# Side-chain replacements in a minibinder against a bacterial TPR domain protein

The target is a cytochrome c-type biogenesis protein H TPR domain-containing protein from Verrucomicrobiota, possibly a single domain of it. Its site spans several helices and mixes hydrophobic and charged side chains.

Target sequence: MDMECMLNDAVFAFTLGEDQKAKELLCEILEQDSKNFEAWRALSEVHLALNQADEAEQACLRALELQPKDLTSVVSLARILVRKGDKDGAEEASAKARILGWKEELAEDS

The starting minibinder has 85 residues and no reliably predicted pose.

Starting sequence: SSIVRRLKIFLKQVLFAVDEIDRLVSKDSSEALYIADHVLIMIGEFLRQFSEEELRELRKNKSDLPALLLLYRYVREVREELREQ

The predicted pose of the binder on its target:
């Protein structure tokens, strides 16, 4: 199974509630391609659903290292930090998400 | 393509609604639940507009469909948690 198919399978498995299967597929992708942004982003959501907030944060930060301005990943970070009880960090991430969304709309000439 | 751009615009709307849900969970859980219920309906209606061929195109690597599905799962989970309160 190529990595593109594995990524699609992992996301659909996660959507269906098969969290451990999704995690295993995403980890396998990342063993072969540690710079796969989409896999890190999805893995952060899987970890959060498994109540593994520290691991979710680490995966989310790896996604943000690869794409620092990805709106989805910034919103994910805010959600993770709320789960961890870091209210100040969560508010900072939420504020950044609002600013990035505004700048993206202007740049895309919506 | 037009369907990829429409998905990108819709995803931004969902992301900001999710951020609002998260801000409201501890302040006004009834409003958070109301928004969560509506977000799930909106995602379903949005996806229902696409043909099978269009959905296959959106499943390719370069679209935002995976991100939308991740958010759908999250909002559903938050809604269930809020209902248990």
């Amino acid at each position: 199974m190529d990595m593109e198919c594995m990524l699609n399978d992992a996301v659909f498995a996660f959507t269906l509630g098969e969290d451990q299967k999704a995690k295993e597929l995403l980890c396998e992708i990342l063993e072969q391609d540690s710079k796969n942004f989409e896999a890190w982003r999805a893995l952060s959501e899987v970890h959060l659903a498994l109540n593994q907030a520290d691991e979710a944060e680490q995966a989310c930060l790896r996604a943000l290292e690869l794409q620092p301005k990805d709106l989805t990943s910034v919103v994910s970070l805010a959600r993770i930090l709320v789960r961890k009880g870091d209210k100040d960090g969560a508010e900072e991430a939420s504020a950044k998400a609002r600013i990035l969304g505004w700048k993206e709309e202007l740049a895309e000439d919506s | 393509s037009s369907i990829v751009r429409r998905l990108k615009i819709f995803l931004k709307q969902v992301l900001f609604a999710v951020d609002e849900i998260d801000r409201l969970v501890s302040k006004d859980s009834s409003e958070a639940l109301y928004i969560a219920d509506h977000v799930l309906i909106m995602i379903g209606e949005f996806l229902r507009q696409f043909s099978e061929e269009e959905l296959r195109e959106l499943r390719k690597n370069k679209s935002d469909l995976p991100a939308l599905l991740l958010l759908y799962r999250y909002v559903r989970e938050v809604r269930e948690e809020l209902r248990e309160q």

All structures and binding effects are computed, not measured. Each variant is compared with the baseline, the best design up to that point. Residues belong to the binder unless attributed to the target.

## Helix 1, helix 4 and the adjoining loop

Computed scoring places threonine in place of Asp22 above the starting design. The binder now has a defined pose, with Thr22 in helix 1 resting against target Arg79 and Val82. Threonine is uncharged and carries a methyl group, which plausibly suits the valine and the aliphatic stem of the arginine. This variant becomes the baseline.

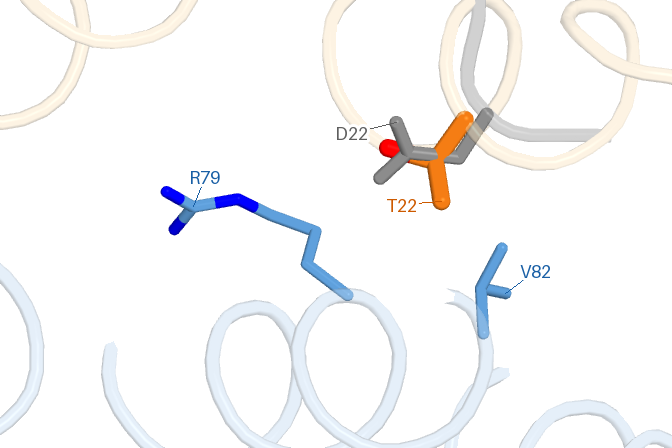
Threonine (orange) in place of Asp22 (gray), with target Arg79 and Val82 (blue). Dashes in these pictures mark polar contacts in a single prediction; only those that persist from model to model count as bonds in the text.

Carrying leucine in place of Arg73, the binder is predicted to attach much less firmly. In helix 4, Arg73 lies against target Phe14, hydrogen-bonds to its backbone and forms a salt bridge with target Asp19. Leucine can supply neither polar interaction, which probably explains why the model no longer settles on a pose. Arginine stays.

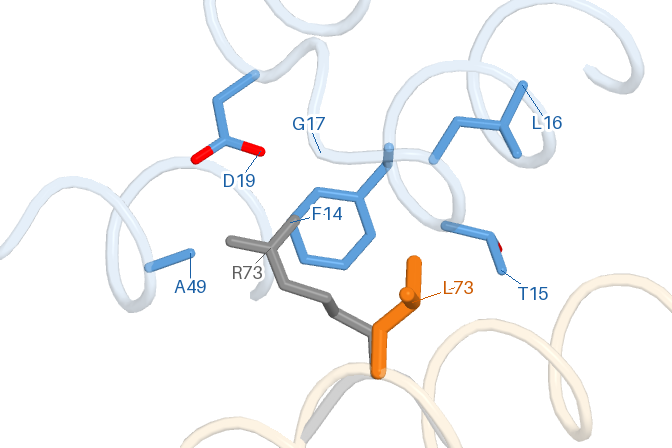
Leucine in place of Arg73, overlaid on the baseline pose, near target Phe14 and Asp19.

In predicted binding, the variant with glycine in place of Asn61 is essentially unchanged. This loop asparagine has no consistent target contact, and glycine only grazes target Glu4. Leu70 gains contact with target Val11, without evident benefit, and the baseline stands.

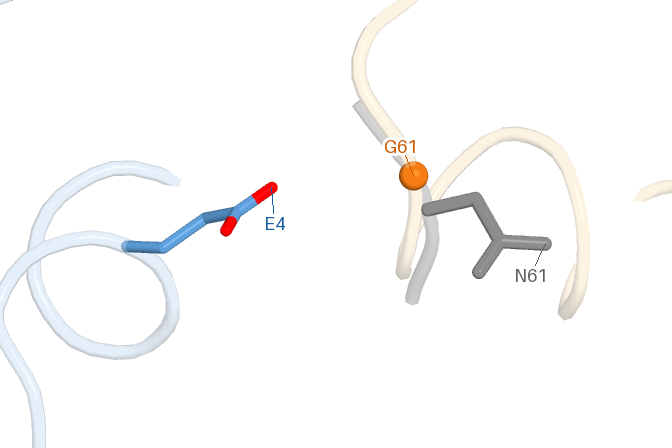
Glycine in place of Asn61, with target Glu4.

For proline in place of Asp19 together with tyrosine in place of Arg73, the model expects binding to fall sharply. No reliable pose remains. Asp19, in helix 1, ordinarily hydrogen-bonds to target Ser94 and pairs with target Arg98; proline can do neither and tends to disrupt helices. Tyrosine lacks the charge that Arg73 offers target Asp19. Either loss could be responsible, and neither replacement is kept.

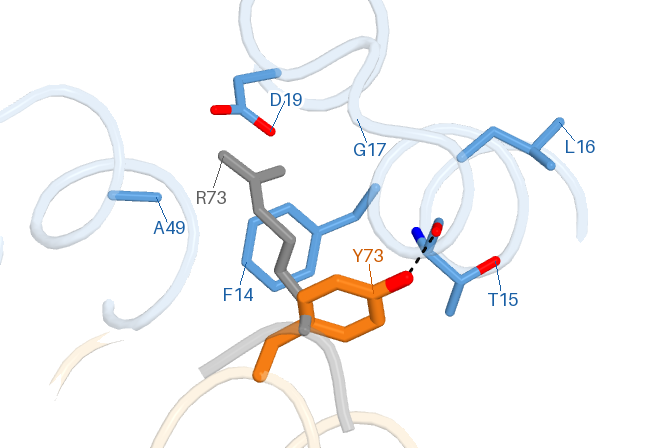
Tyrosine in place of Arg73, near target Phe14, Thr15 and Asp19.

## The start of helix 4 and the face of helix 1

Computed scoring puts phenylalanine in place of Pro66 above the baseline. Proline, early in helix 4, touches only target Val11, whereas the aromatic ring also covers target Leu7 and Asn8. Nearby, Ser63 gains hydrogen bonds to target Glu38 and Arg41. Broader packing and a better-seated helix may both contribute, and Phe66 is carried forward.

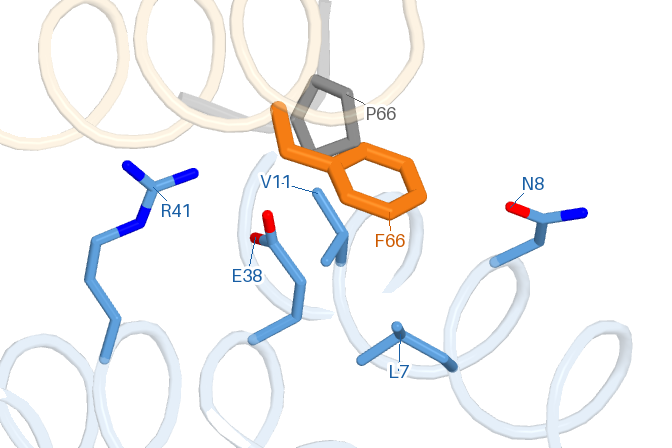
Phenylalanine in place of Pro66, with target Leu7, Asn8, Val11, Glu38 and Arg41.

With leucine in place of Phe66 and glutamine in place of Arg73, the binder is expected to attach far less firmly. The pose again becomes uncertain. Leucine offers less surface to the patch around target Val11, and neutral glutamine cannot form the salt bridge to target Asp19. The earlier results at position 73 make glutamine a likely cause, but it is not isolated here. Both are discarded.

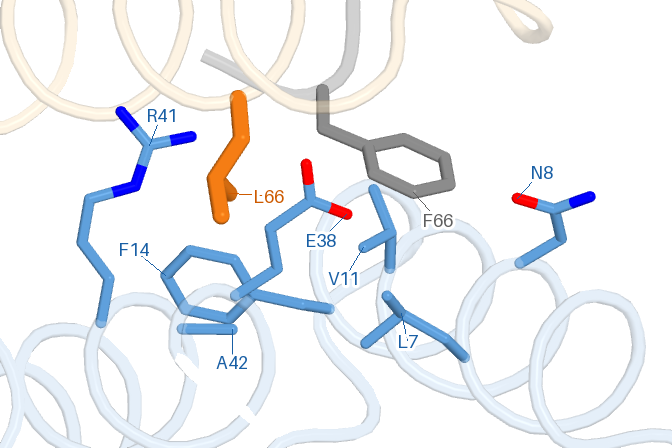
Leucine in place of Phe66, near target Leu7, Asn8 and Val11.

Predicted binding is improved in the variant with serine in place of Val14 and methionine in place of Arg23, both in helix 1. Position 14 has no stable target contact with either residue. Arg23 sits close to the like charge of target Arg98, whereas methionine is neutral and packs against target Ala90, Glu91 and Ser94. Asp19, Ser26 and Leu69 also gain packing, while Tyr72 leaves target Thr15. Trading repulsion for packing is a plausible explanation, although the replacements are not tested separately. Both enter the baseline.

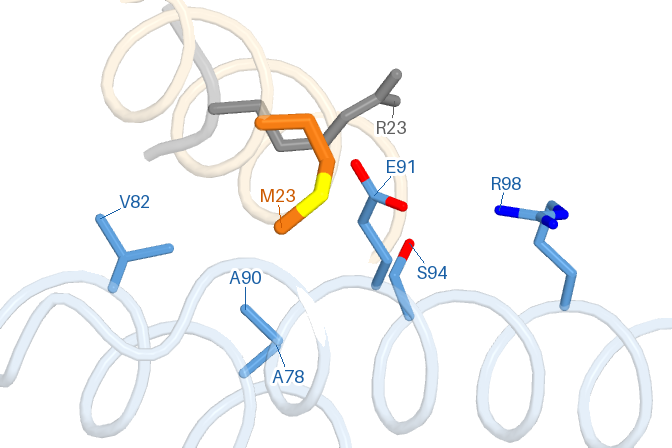
Methionine in place of Arg23, with target Ala90, Glu91, Ser94 and Arg98.

## Along helix 4

For proline in place of Ala67, the model expects binding to fall. Proline keeps alanine's contact with target Thr72 and adds target Arg41, and Lys62 gains some packing. However, Ser63 loses a hydrogen bond to target Arg41, Leu69 leaves target Thr15, and Ser26 leaves target Val82. The rigid ring may shift the helix enough to outweigh its new contacts. Alanine is retained.

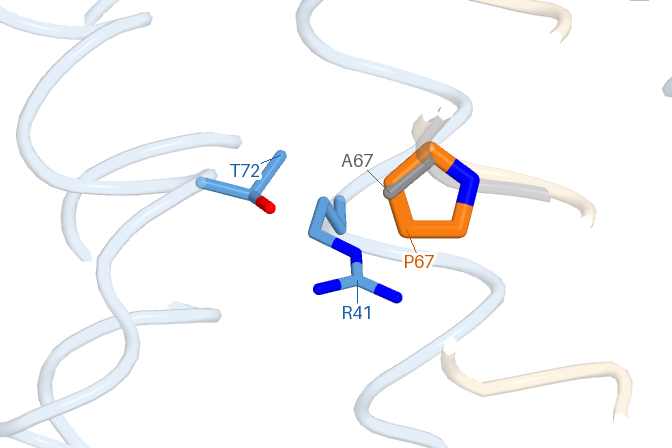
Proline in place of Ala67, with target Arg41 and Thr72.

Computed scoring ranks alanine in place of Lys8, combined with serine in place of Arg76, below the baseline. Position 8, in helix 1, does not consistently touch the target in either form. Arg76 hydrogen-bonds to the backbone of target Thr15, which serine is probably too short to reach. Leu69 also loses contact with target Phe12 and Thr15, and Met23 with target Glu91. The contacts point toward position 76 without proving it responsible, and the pair is dropped.

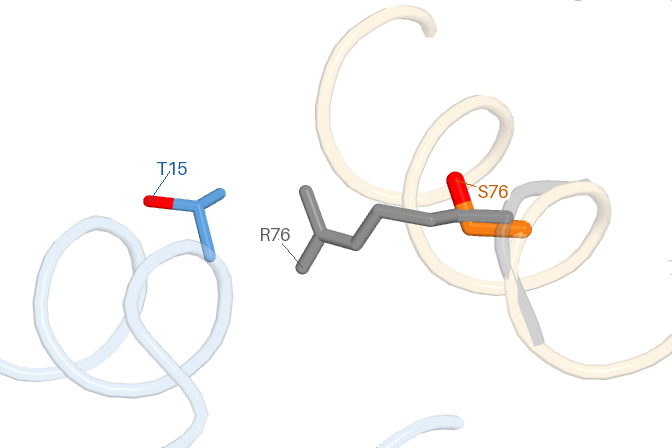
Serine in place of Arg76, with target Thr15.

Carrying leucine in place of Lys62, the binder is predicted to attach less firmly. A salt bridge to target Glu4 gives way to packing against target Asn8. Phe66 also loses target Leu7 and Asn8, and Phe16 loses target Arg98, so the cost may lie in disturbed packing as much as in the missing charge. Lysine stays.

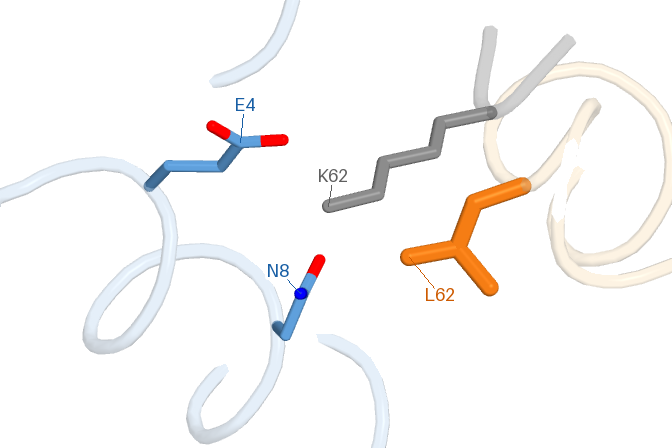
Leucine in place of Lys62, with target Glu4 and Asn8.

## The packing surfaces of both helices

Modelled binding is severely impaired with tyrosine in place of both Phe16 and Leu69. Phe16, in helix 1, lies against target Leu71, Ala97, Arg98 and Gly101, of which tyrosine keeps only Arg98. In helix 4, Leu69 covers target Val11, Phe12 and Thr15, and tyrosine loses the valine. Both largely nonpolar patches may accommodate the added bulk and hydroxyl poorly. The baseline stands.

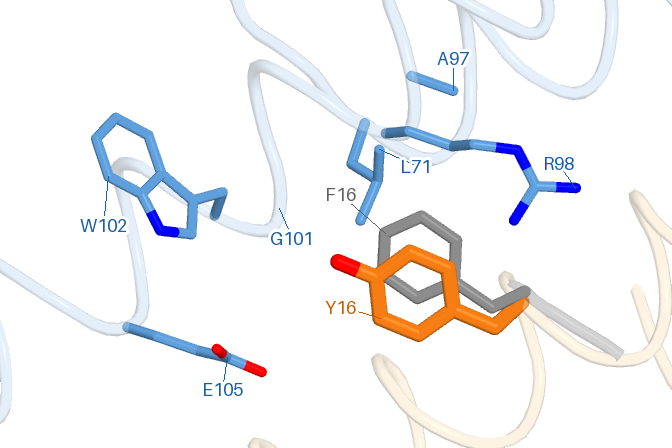
Tyrosine in place of Phe16, near target Leu71, Ala97, Arg98 and Gly101.

For tryptophan in place of Leu69 with phenylalanine in place of Tyr74, the model expects a steep fall in binding. Tryptophan retains only target Thr15, while position 74 keeps its contact with target Arg79. Val18 gains target Val75, but Phe16 loses target Leu71 and Ala97. Both aromatic residues tried at position 69 lose packing, suggesting limited room, though neither is tested alone. The pair is not kept.

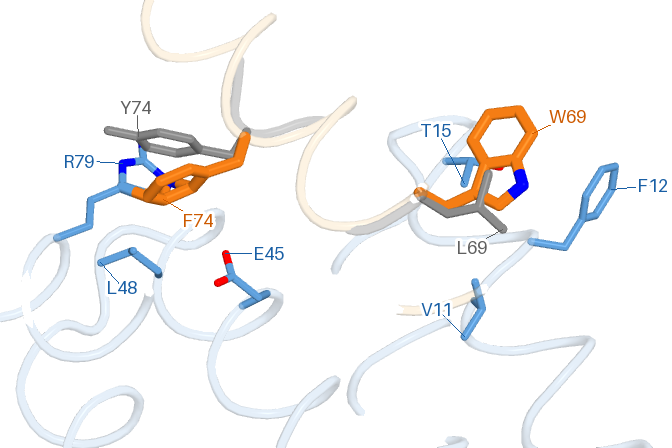
Tryptophan in place of Leu69 and phenylalanine in place of Tyr74, with target Val11, Phe12, Thr15 and Arg79.

## Polar contacts and their neighbors

Computed scoring places asparagine in place of Ser63 far below the baseline. Serine hydrogen-bonds to target Glu38 and, through both side chain and backbone, to target Arg41. Asparagine keeps the glutamate and backbone bonds but loses the side-chain bond to the arginine. A new salt bridge from Lys12 to target Glu105 does not compensate. The short hydroxyl appears to fit this charged pair better than an amide, and serine stays.

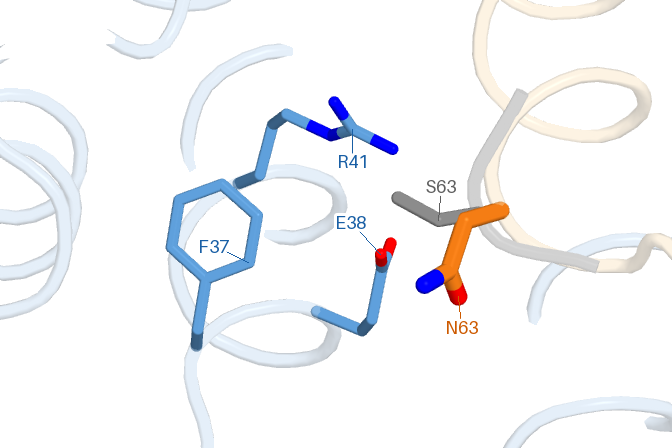
Asparagine in place of Ser63, with target Phe37, Glu38 and Arg41.

With phenylalanine in place of Leu15 and glycine in place of Glu81, the binder is expected to attach much less firmly. Leu15, in helix 1, fits against target Leu71, Thr72 and Val75; the larger ring loses the valine. Glycine removes a salt bridge to target Arg83 and may destabilize helix 4. Phe16 also loses packing, and Ser63 a hydrogen bond. Either replacement could account for the decline, and both are discarded.

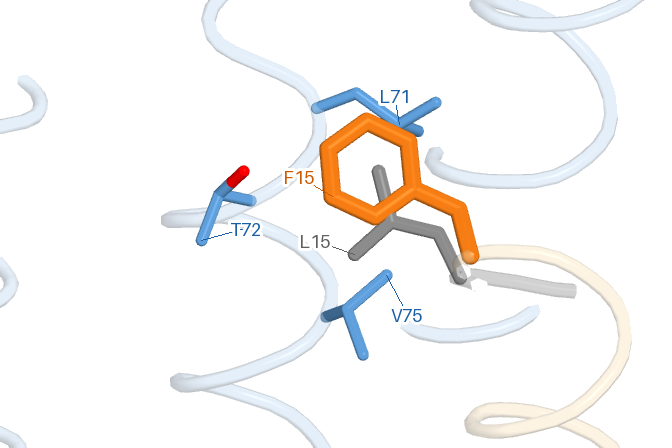
Phenylalanine in place of Leu15, with target Leu71, Thr72 and Val75.

Predicted binding is improved for asparagine in place of Asp19 together with valine in place of Tyr74. Asparagine keeps aspartate's contacts with target Ser94, adds a hydrogen bond to that residue's backbone and reaches target Val75. Unlike aspartate, its amide can donate to a backbone carbonyl. Valine keeps contact with target Arg79 and adds target Glu45.

Helix 1 also appears to reseat: Val18 gains target Val75, Thr22 gains target Ala78, and Glu20 pairs with target Arg98, while Phe16 loses target Leu71, Ala97 and Arg98. The benefit cannot be assigned to one replacement, and both join the baseline.

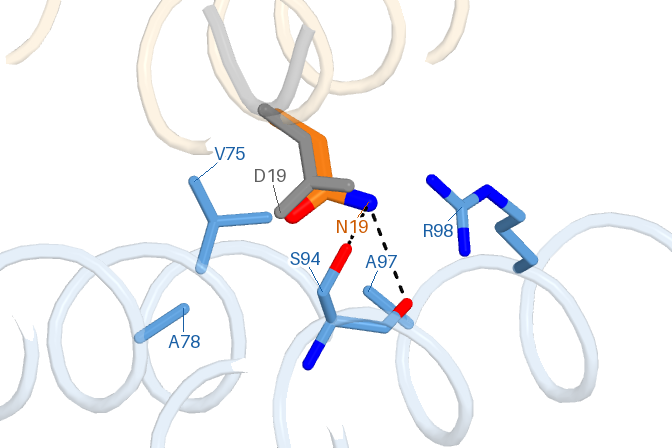
Asparagine in place of Asp19, with target Val75, Ser94 and Arg98.

For asparagine in place of Ser63 on this new baseline, the model expects binding to fall. Asparagine now touches target Glu38 without hydrogen-bonding to it and keeps only the backbone bond to target Arg41. Leu69 loses its backbone bond to target Thr15, while Ser26 gains target Val82. The side-chain bond to target Arg41 is missing in both backgrounds, supporting a specific role for serine, which is retained.

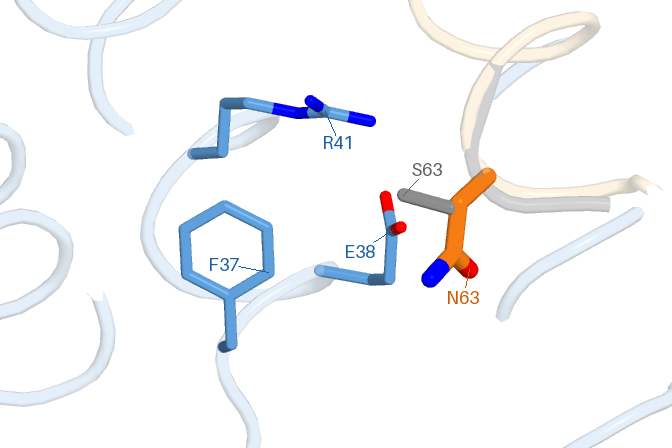
Asparagine in place of Ser63, beside target Glu38 and Arg41.

## The rim of the interface and position 74

Computed scoring leaves arginine in place of Ile9 about level with the baseline. Neither side chain at this helix 1 position makes lasting contact with the target, which probably explains why so large a chemical change matters so little. Isoleucine stays.

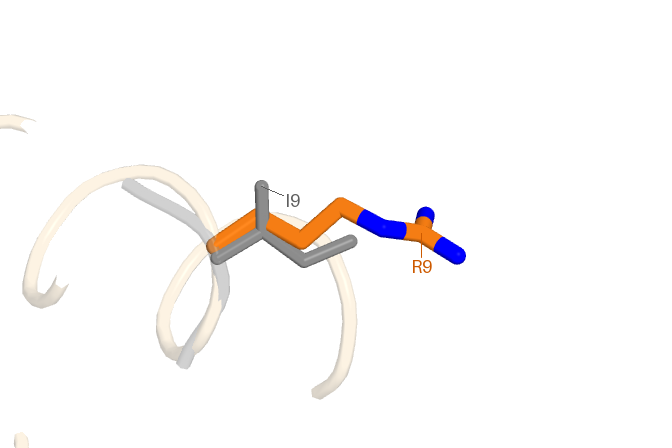
Arginine in place of Ile9, with no target residue close enough to be drawn.

Carrying leucine in place of Lys62, the current baseline is predicted to attach about as firmly as before. The salt bridge to target Glu4 is again lost, but leucine now rests against that glutamate and Phe66 keeps its packing. This suggests that the earlier penalty depended on the surrounding contacts and that the salt bridge is dispensable here. With no gain, lysine remains.

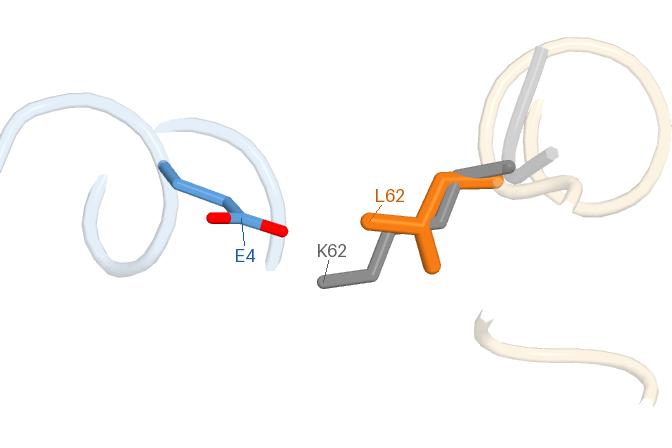
Leucine in place of Lys62, with target Glu4.

Modelled binding is heavily impaired with glutamine in place of Leu11 and proline in place of Val74. Leu11, in helix 1, only brushes target Thr72, and glutamine gains a hydrogen bond to it. Proline keeps target Arg79 but loses target Glu45. Ser63 loses a hydrogen bond to target Arg41, and both Leu69 and Arg73 lose contacts with target Thr15. Distortion of helix 4 by proline would fit these losses, although glutamine may contribute. Neither is kept.

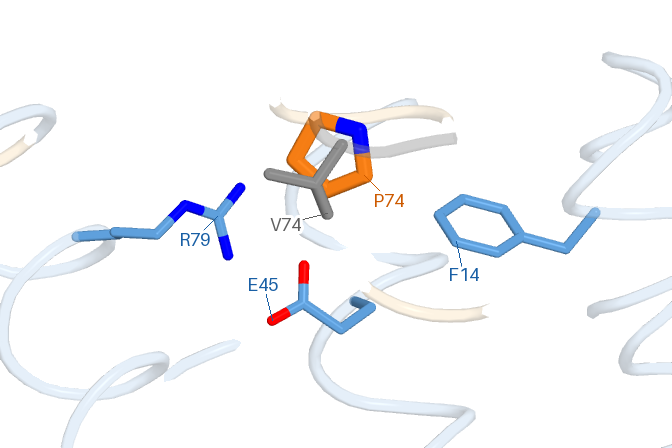
Proline in place of Val74, with target Phe14, Glu45 and Arg79.

## The assembled interface

The best design carries Ser14, Asn19, Thr22, Met23, Phe66 and Val74. It has a confidently modelled interface, and its predicted binding is far better than that of the starting design.

Final sequence: SSIVRRLKIFLKQSLFAVNEITMLVSKDSSEALYIADHVLIMIGEFLRQFSEEELRELRKNKSDLFALLLLYRVVREVREELREQ

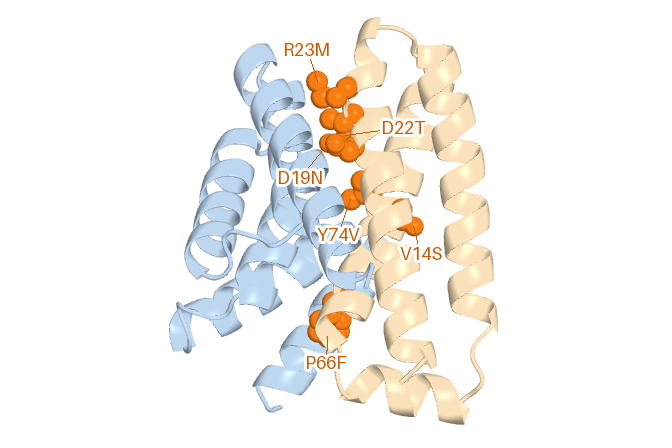
The final complex, with the target in pale blue, the binder in pale orange and side chains that differ from the start as orange spheres.

On helix 4, the predictions favor arginine at position 73, where it meets both the backbone of target Phe14 and the charge of target Asp19. They also favor a small hydroxyl at 63, against target Glu38 and Arg41, and an aromatic ring at 66, over target Leu7, Asn8 and Val11. Less direct evidence supports leucine at 69, valine at 74 and an arginine at 76 that reaches the backbone of target Thr15.

On helix 1, they favor threonine over aspartate at 22, beside target Arg79 and Val82. Paired replacements point to leucine at 15 against target Leu71, Thr72 and Val75, an amide at 19 for target Ser94, and a neutral, flexible side chain at 23. Glu20 supplies the countercharge to target Arg98.

The predictions argue against replacing Arg73 or Ser63 and against adding proline within the contacting helices. More tentatively, they disfavor bulkier residues at 15, 16 and 69 and a positive charge near target Arg98. Positions 9 and 61 tolerate the replacements tried, whereas tolerance at 62 depends on the rest of the interface.